# Mutating a minibinder against a Leptospira helix-turn-helix protein

The target is a DNA-binding helix-turn-helix protein from Leptospira borgpetersenii.

Target sequence: MGKESAQARKSITSSLNVNEVVQNIKDLLEKKKVFLQKSLKEENIAKELGLNLHQLSEIVNVEFGNNFPSLINQYRIEEAKKLLLDHPEKTTSEIGSRAGFSSKSTFYMEFKKFTGTNPNAYRRKKLKSEAAFNKNI

Starting binder sequence: QLSFADLSPAEQVARYAAVYNLAYELFGDDVNEMLDEFARRYAEEHGLPPFDEDDEEDEDEEDERQLEILFQAAEAELEELERLRERRRR

Computed backbone of the complex, before any changes:
Amino acid sequence: MGKESAQARKSITSSLNVNEVVQNIKDLLEKKKVFLQKSLKEENIAKELGLNLHQLSEIVNVEFGNNFPSLINQYRIEEAKKLLLDHPEKTTSEIGSRAGFSSKSTFYMEFKKFTGTNPNAYRRKKLKSEAAFNKNI
Amino acid sequence: QLSFADLSPAEQVARYAAVYNLAYELFGDDVNEMLDEFARRYAEEHGLPPFDEDDEEDEDEEDERQLEILFQAAEAELEELERLRERRRR
Repeated sequence: MGKESAQARKSITSSLNVNEVVQNIKDLLEKKKVFLQKSLKEENIAKELGLNLHQLSEIVNVEFGNNFPSLINQYRIEEAKKLLLDHPEKTTSEIGSRAGFSSKSTFYMEFKKFTGTNPNAYRRKKLKSEAAFNKNI
Repeated sequence: QLSFADLSPAEQVARYAAVYNLAYELFGDDVNEMLDEFARRYAEEHGLPPFDEDDEEDEDEEDERQLEILFQAAEAELEELERLRERRRR
């Protein structure tokens, strides 16, 4: 059997099975939801995956099209969108904290960056739309 | 004078992204903490309510004011960030 091109590139890293690393990153984000950890650092993820920082940073950039903080914030915003609807009684600041943001300023600016609006306006619009469908006025 | 609320959504994102990218280049994983610090300093310097104060009730007007504070703090720091970036390149 001919060797895969990944083996031809093992001079890059001995741990570089890109498809496996990508799947492991996806599992950490989607199944374990590591983005909820406020203290999450790229170095910690690299260590867990058996990579150095350069390897992880390159894979995140090439395979996810992002840098690590931006990728994590993107997942945190998707979670915040769900939490805003699931917990209409909680403040948007508390939702940001529950989504893993350690900073109110970061949460509000990232929410605006990703969704185009502020968190309260997003929640109000979505809940109004749901109430109209459910006749829950 | 420019207000965050007066900018188009695309311009808001572009302005924020410029500050974020500069802060990330300078501070790496600390970028989020640095943006929070900019907002806290701006609020204190301008006699505004403390930025980290928890809201008991959400209001659109207060959220928009908070976003405007965040944007104005970031914009006020942009020139300083550019100067720091140039110093680092030497």

Every structure and binding outcome described here comes from computation, not from experiment.

## 1. Asp55→Glu

Binder Asp55 lies in a loop and has no lasting contact with the target. Lengthening it to glutamate is predicted to be tolerated, and the starting design remains the incumbent, the design to beat. Glu55 finds no partner either, which probably explains the indifference.

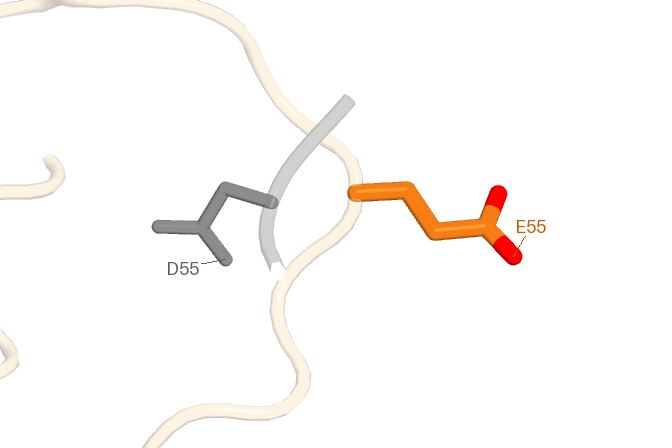
Asp55→Glu, with the old side chain in gray and the new in orange; target residues, otherwise blue, are too distant to be drawn. Here and below, any dashes link polar atoms that lie close in one sampled model; only those that persist from model to model count as bonds in the text.

## 2. Leu70→Ala

Leu70, in the binder's third helix, rests against target Ser105 and Met109. Trimming it to alanine is predicted to be neutral, so the incumbent stays. Ala70 still reaches Met109, suggesting that the lost contact with Ser105 matters little.

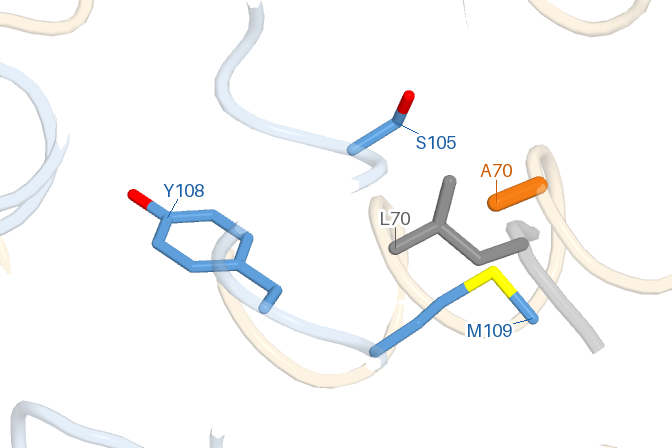
Leu70→Ala beside target Ser105, Tyr108 and Met109.

## 3. Asp63→Glu

This candidate adds a methylene to binder Asp63, a third-helix residue lying against target Asn118. The mutation is predicted to be strongly advantageous, and the candidate becomes the incumbent.

Glu63 hydrogen-bonds to target Thr92 and the backbone of Asn120, and fits against Tyr108, Pro119 and Asn120. Since the charge is unchanged, the likely benefit is reach: the longer chain delivers its carboxylate to polar partners while adding packing surface. Elsewhere, binder Phe51 and Glu59 gain contacts, while Tyr20 and Asn32 lose theirs with target Asn73 and Thr106, respectively.

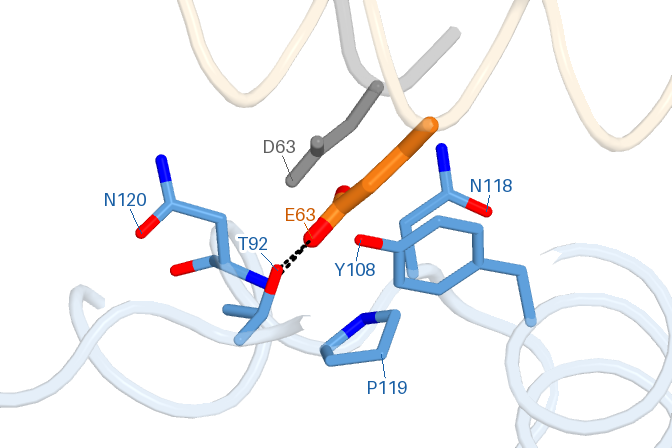
Asp63→Glu among target Thr92, Tyr108, Asn118, Pro119 and Asn120.

## 4. Glu63→Asn

Asparagine now replaces binder Glu63, which links target Thr92 with the surface around Asn120. The change is predicted to be severely damaging, and glutamate is kept. Asn63 retains only the packing against target Tyr108. Both shorter residues fare worse than glutamate, charged or not, which supports reach as the explanation, although the loss of charge may also contribute.

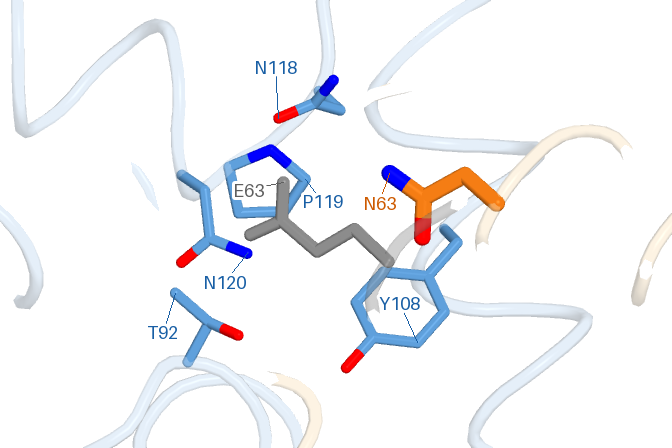
Glu63→Asn among target Thr92, Tyr108, Asn118, Pro119 and Asn120.

## 5. Tyr16→Phe

Tyr16, in the binder's first helix, lies across target Met109, Glu110 and Lys113 and hydrogen-bonds to Glu110. Phenylalanine removes only its hydroxyl. This is predicted to be highly damaging, and the incumbent stands. The candidate cannot be placed reliably on the target, so its contacts are unknown. The hydroxyl's bond to Glu110 plausibly helps anchor the helix.

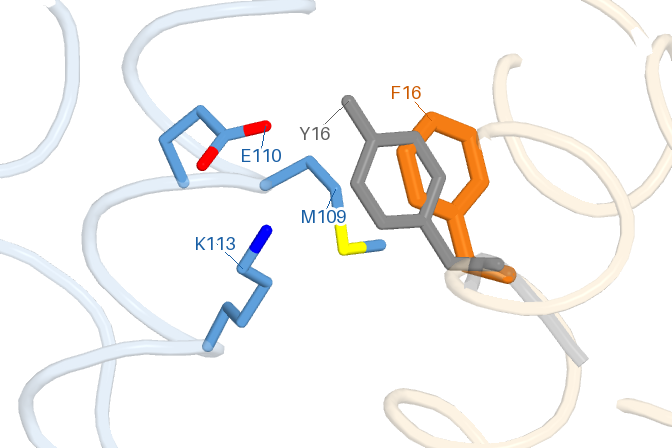
Tyr16→Phe with target Met109, Glu110 and Lys113.

## 6. Leu67→Lys

Lysine replaces Leu67, which meets target Tyr108 and Met109 from the binder's third helix. Predicted to be strongly damaging, the mutation is dropped. Lys67 preserves that packing but brings a positive charge close to target Lys112. Repulsion is the likely cost, and binder Phe4 also loses its contact with that target lysine.

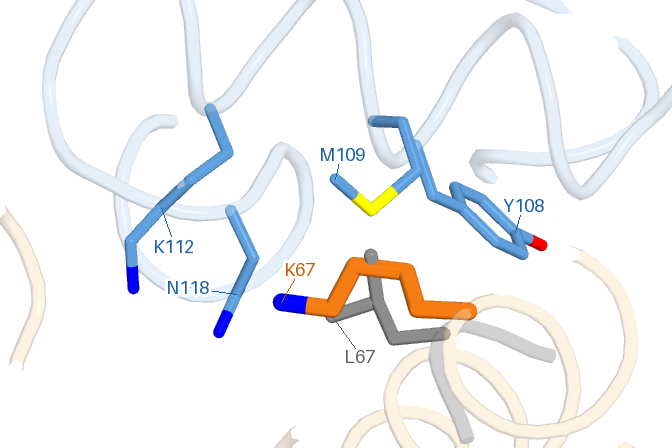
Leu67→Lys near target Tyr108, Met109, Lys112 and Asn118.

## 7. Asp60→Asn

Asp60, early in the binder's third helix, hydrogen-bonds to target Asn120 and forms a salt bridge with Arg124. Substituting the neutral amide is predicted to be very damaging, leaving the incumbent in place. Asn60 only grazes target Asn118, Asn120 and Arg124. Because the two side chains are nearly the same size, the result points to a need for the negative charge.

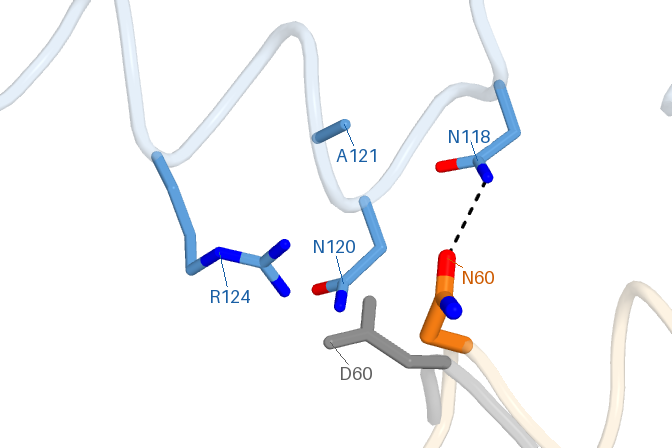
Asp60→Asn facing target Asn118, Asn120, Ala121 and Arg124.

## 8. Tyr20→Glu

In the incumbent, first-helix Tyr20 hydrogen-bonds to the backbone of target Ser70. Glutamate here is predicted to be severely damaging and is not retained.

Glu20 forms a salt bridge with target Lys113 but also sits near the like charge of Glu110, and binder Tyr16 loses its hydrogen bond to that glutamate. The new ion pair apparently cannot pay for the repulsion and the lost interactions. A charge has to suit all its neighbors.

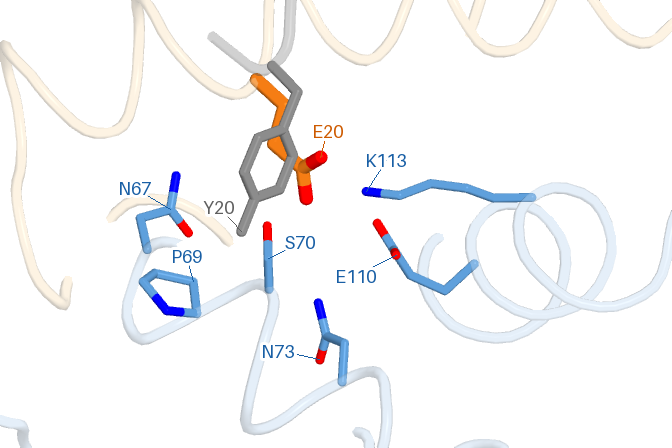
Tyr20→Glu with target Ser70, Asn73, Glu110 and Lys113 among the residues shown.

## 9. Asp29→Trp

Binder Asp29, in the loop after the first helix, touches target Glu42 and hydrogen-bonds to its backbone, with the two negative charges close together. Tryptophan is predicted to be damaging, and the incumbent holds.

Trp29 spreads over target Leu40, Lys41, Glu42, Phe68 and Pro69 and hydrogen-bonds to Glu42. However, binder Val31 leaves target Pro69, and binder Asn32 loses its bond to target Asn73. The bulky ring may win its contacts by displacing more useful ones.

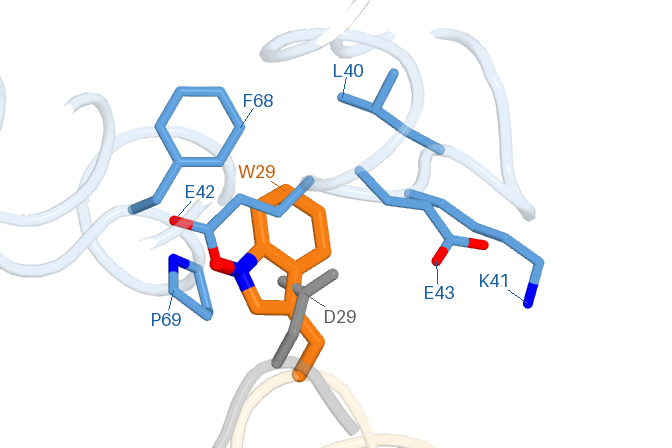
Asp29→Trp beside target Leu40, Lys41, Glu42, Glu43, Phe68 and Pro69.

## 10. Val31→Ala

Val31, in the binder's second helix, sits against target Pro69. Shortening it to alanine is predicted to be highly damaging, so valine stays. No trustworthy bound arrangement emerges from which to read new contacts. A reasonable inference is that valine's branched side chain supplies a nonpolar fit against the proline ring that a lone methyl cannot.

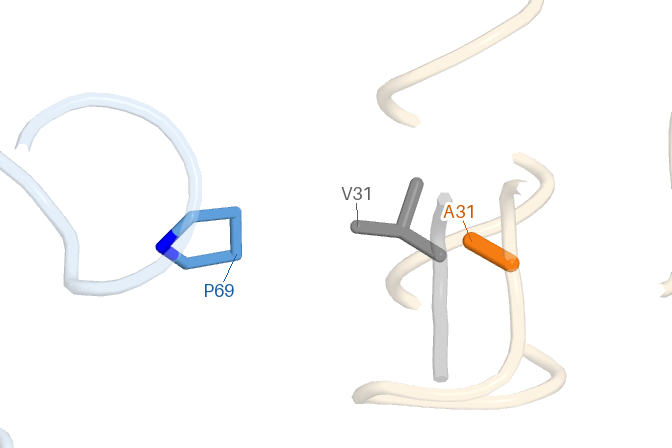
Val31→Ala with target Pro69.

## 11. Asp36→Lys

This candidate reverses the charge of binder Asp36, a second-helix residue that hydrogen-bonds to target Ser103 and Thr106. The reversal is predicted to be strongly damaging and is discarded. Lys36 merely brushes target Ser102 and Ser103. A carboxylate accepts hydrogen bonds, whereas lysine's ammonium group can only donate them from a much longer chain, probably a poor match for this site.

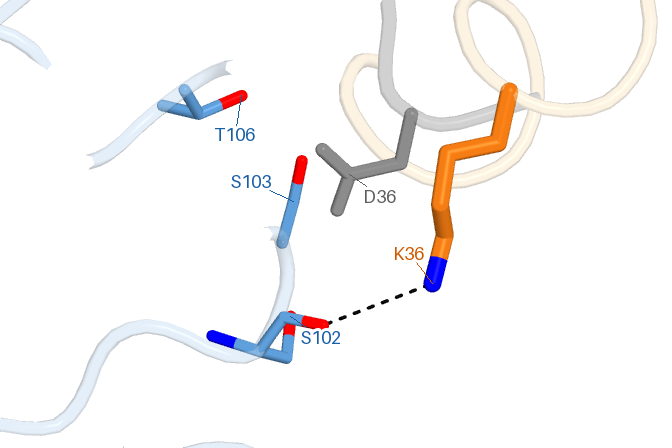
Asp36→Lys near target Ser102, Ser103 and Thr106.

## 12. Leu67→Gln

Binder Leu67, still against target Tyr108 and Met109, is changed to glutamine. The mutation is predicted to be advantageous, and it joins Glu63 in a new incumbent.

Gln67 keeps the packing and adds hydrogen bonds to target Asn118 and the backbone of Tyr108, although binder Glu64 gives up its own bond to Asn118. Leucine, lysine and glutamine all pack here, so the difference probably lies at the tip. A neutral amide can satisfy nearby polar groups without repelling target Lys112.

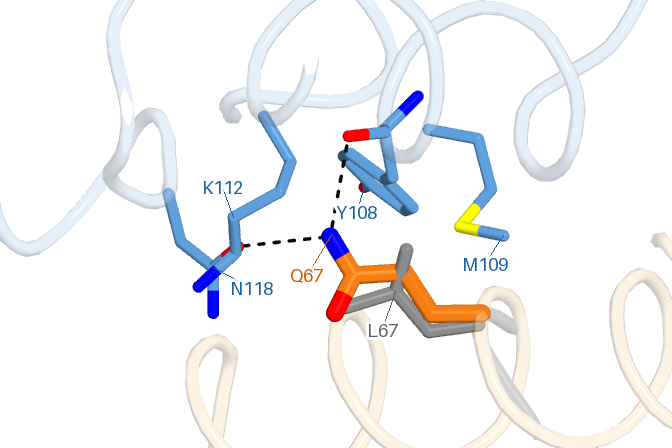
Leu67→Gln near target Tyr108, Met109, Lys112 and Asn118.

## 13. Pro9→Val

Pro9, in the binder's first helix, makes only glancing contact with target Gly116. Valine is predicted to be tolerated, with no change of incumbent. Val9 settles against Gly116, while binder Tyr20 loses its packing against target Glu110. These shifts may offset each other or simply be too small to matter.

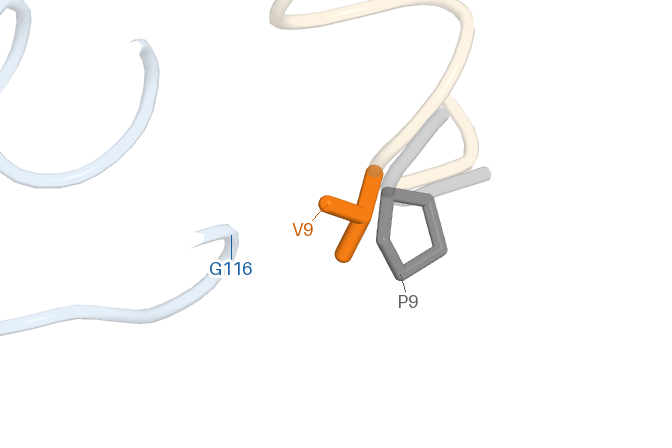
Pro9→Val beside target Gly116.

## 14. Gln66→Thr

From the binder's third helix, Gln66 leans on target Lys104, Ser105 and Tyr108. The change to threonine is predicted to be neutral and is not carried forward. Thr66 meets the same residues, suggesting that this position supplies packing that either side chain can provide.

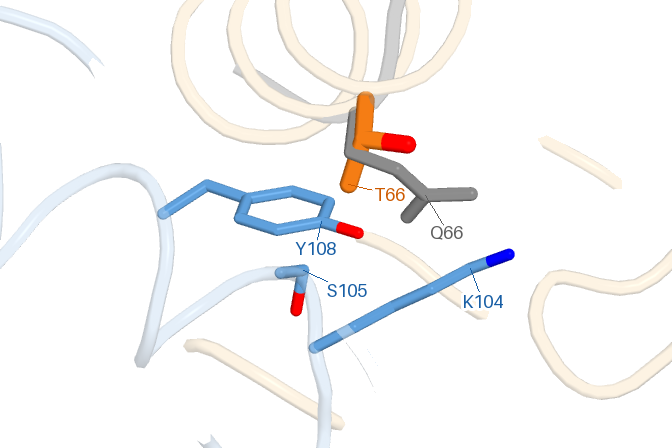
Gln66→Thr with target Lys104, Ser105 and Tyr108.

## 15. Asp29→Gly

Glycine removes the side chain of binder Asp29, which in the current incumbent lies near the like charge of target Glu42. The removal is predicted to be tolerated, and the incumbent is unchanged. Gly29 only skims target Glu42 and Pro69. Taken with the tryptophan result, this suggests that the loop needs no side chain here but accommodates bulk poorly.

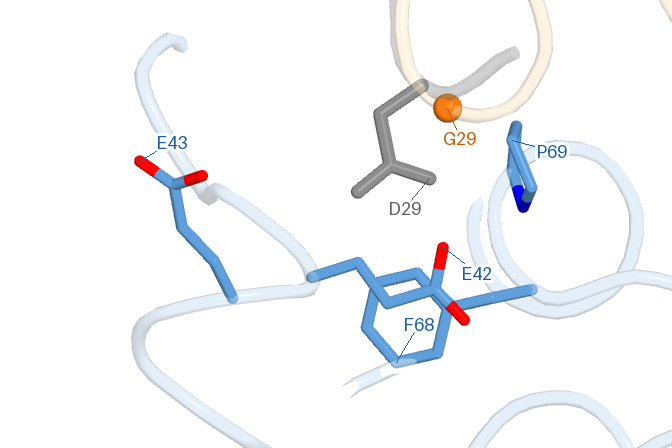
Asp29→Gly near target Glu42, Glu43, Phe68 and Pro69.

## 16. Phe51→Tyr

This mutation adds a hydroxyl to Phe51, a binder loop residue resting on target Ser103. It is predicted to be severely damaging, and phenylalanine is kept.

Tyr51 makes only faint contact with target Lys104 and Ser105. Losses elsewhere include the salt bridge from binder Glu62 to target Lys104 and the hydrogen bond from binder Asn32 to target Asn73. The hydroxyl may force the ring to shift, but the contacts do not fully explain so large an effect.

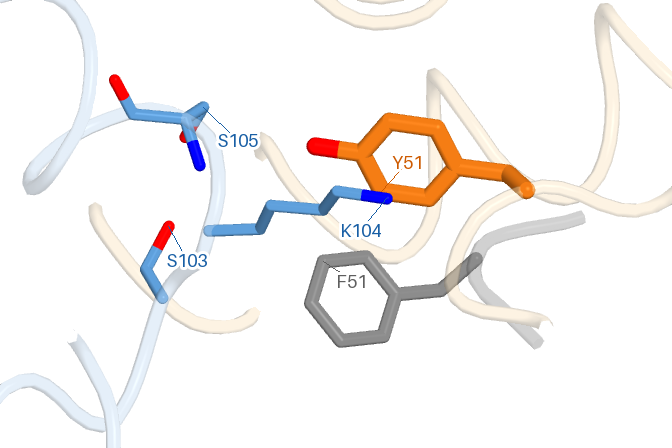
Phe51→Tyr beside target Ser103, Lys104 and Ser105.

## The final design and what the target favors

The best design is candidate 12, carrying Asp63→Glu and Leu67→Gln. Together they are predicted to be strongly advantageous over the start, and the interface is modelled with confidence.

Final binder sequence: QLSFADLSPAEQVARYAAVYNLAYELFGDDVNEMLDEFARRYAEEHGLPPFDEDDEEDEDEEEERQQEILFQAAEAELEELERLRERRRR

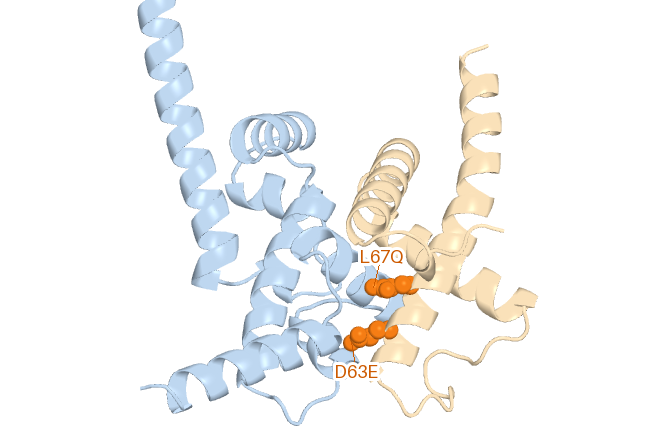
The final complex, with the target in pale blue, the binder in pale orange and the mutated side chains as orange spheres.

The predictions favor an acidic third helix with well-placed polar groups. Binder position 63 does best with glutamate, long enough to reach target Thr92 and the Asn120 backbone. Position 60 calls for a carboxylate facing target Arg124, and position 67 for a neutral amide that both packs and hydrogen-bonds around target Tyr108 and Asn118.

Elsewhere on the binder, they favor keeping the Tyr16 hydroxyl for target Glu110, nonpolar Val31 for target Pro69, and the Asp36 carboxylate for target Ser103 and Thr106, along with Tyr20 and Phe51. Binder positions 9, 55, 66 and 70 accept the substitutions tried, and position 29 accepts glycine.

The predictions disfavor shortened side chains at binder positions 31 and 63, positive charge at 36 and 67, negative charge at 20, a bulky ring at 29 and an added hydroxyl at 51. New contacts appear most useful when they suit the neighboring charges and leave these anchors in place.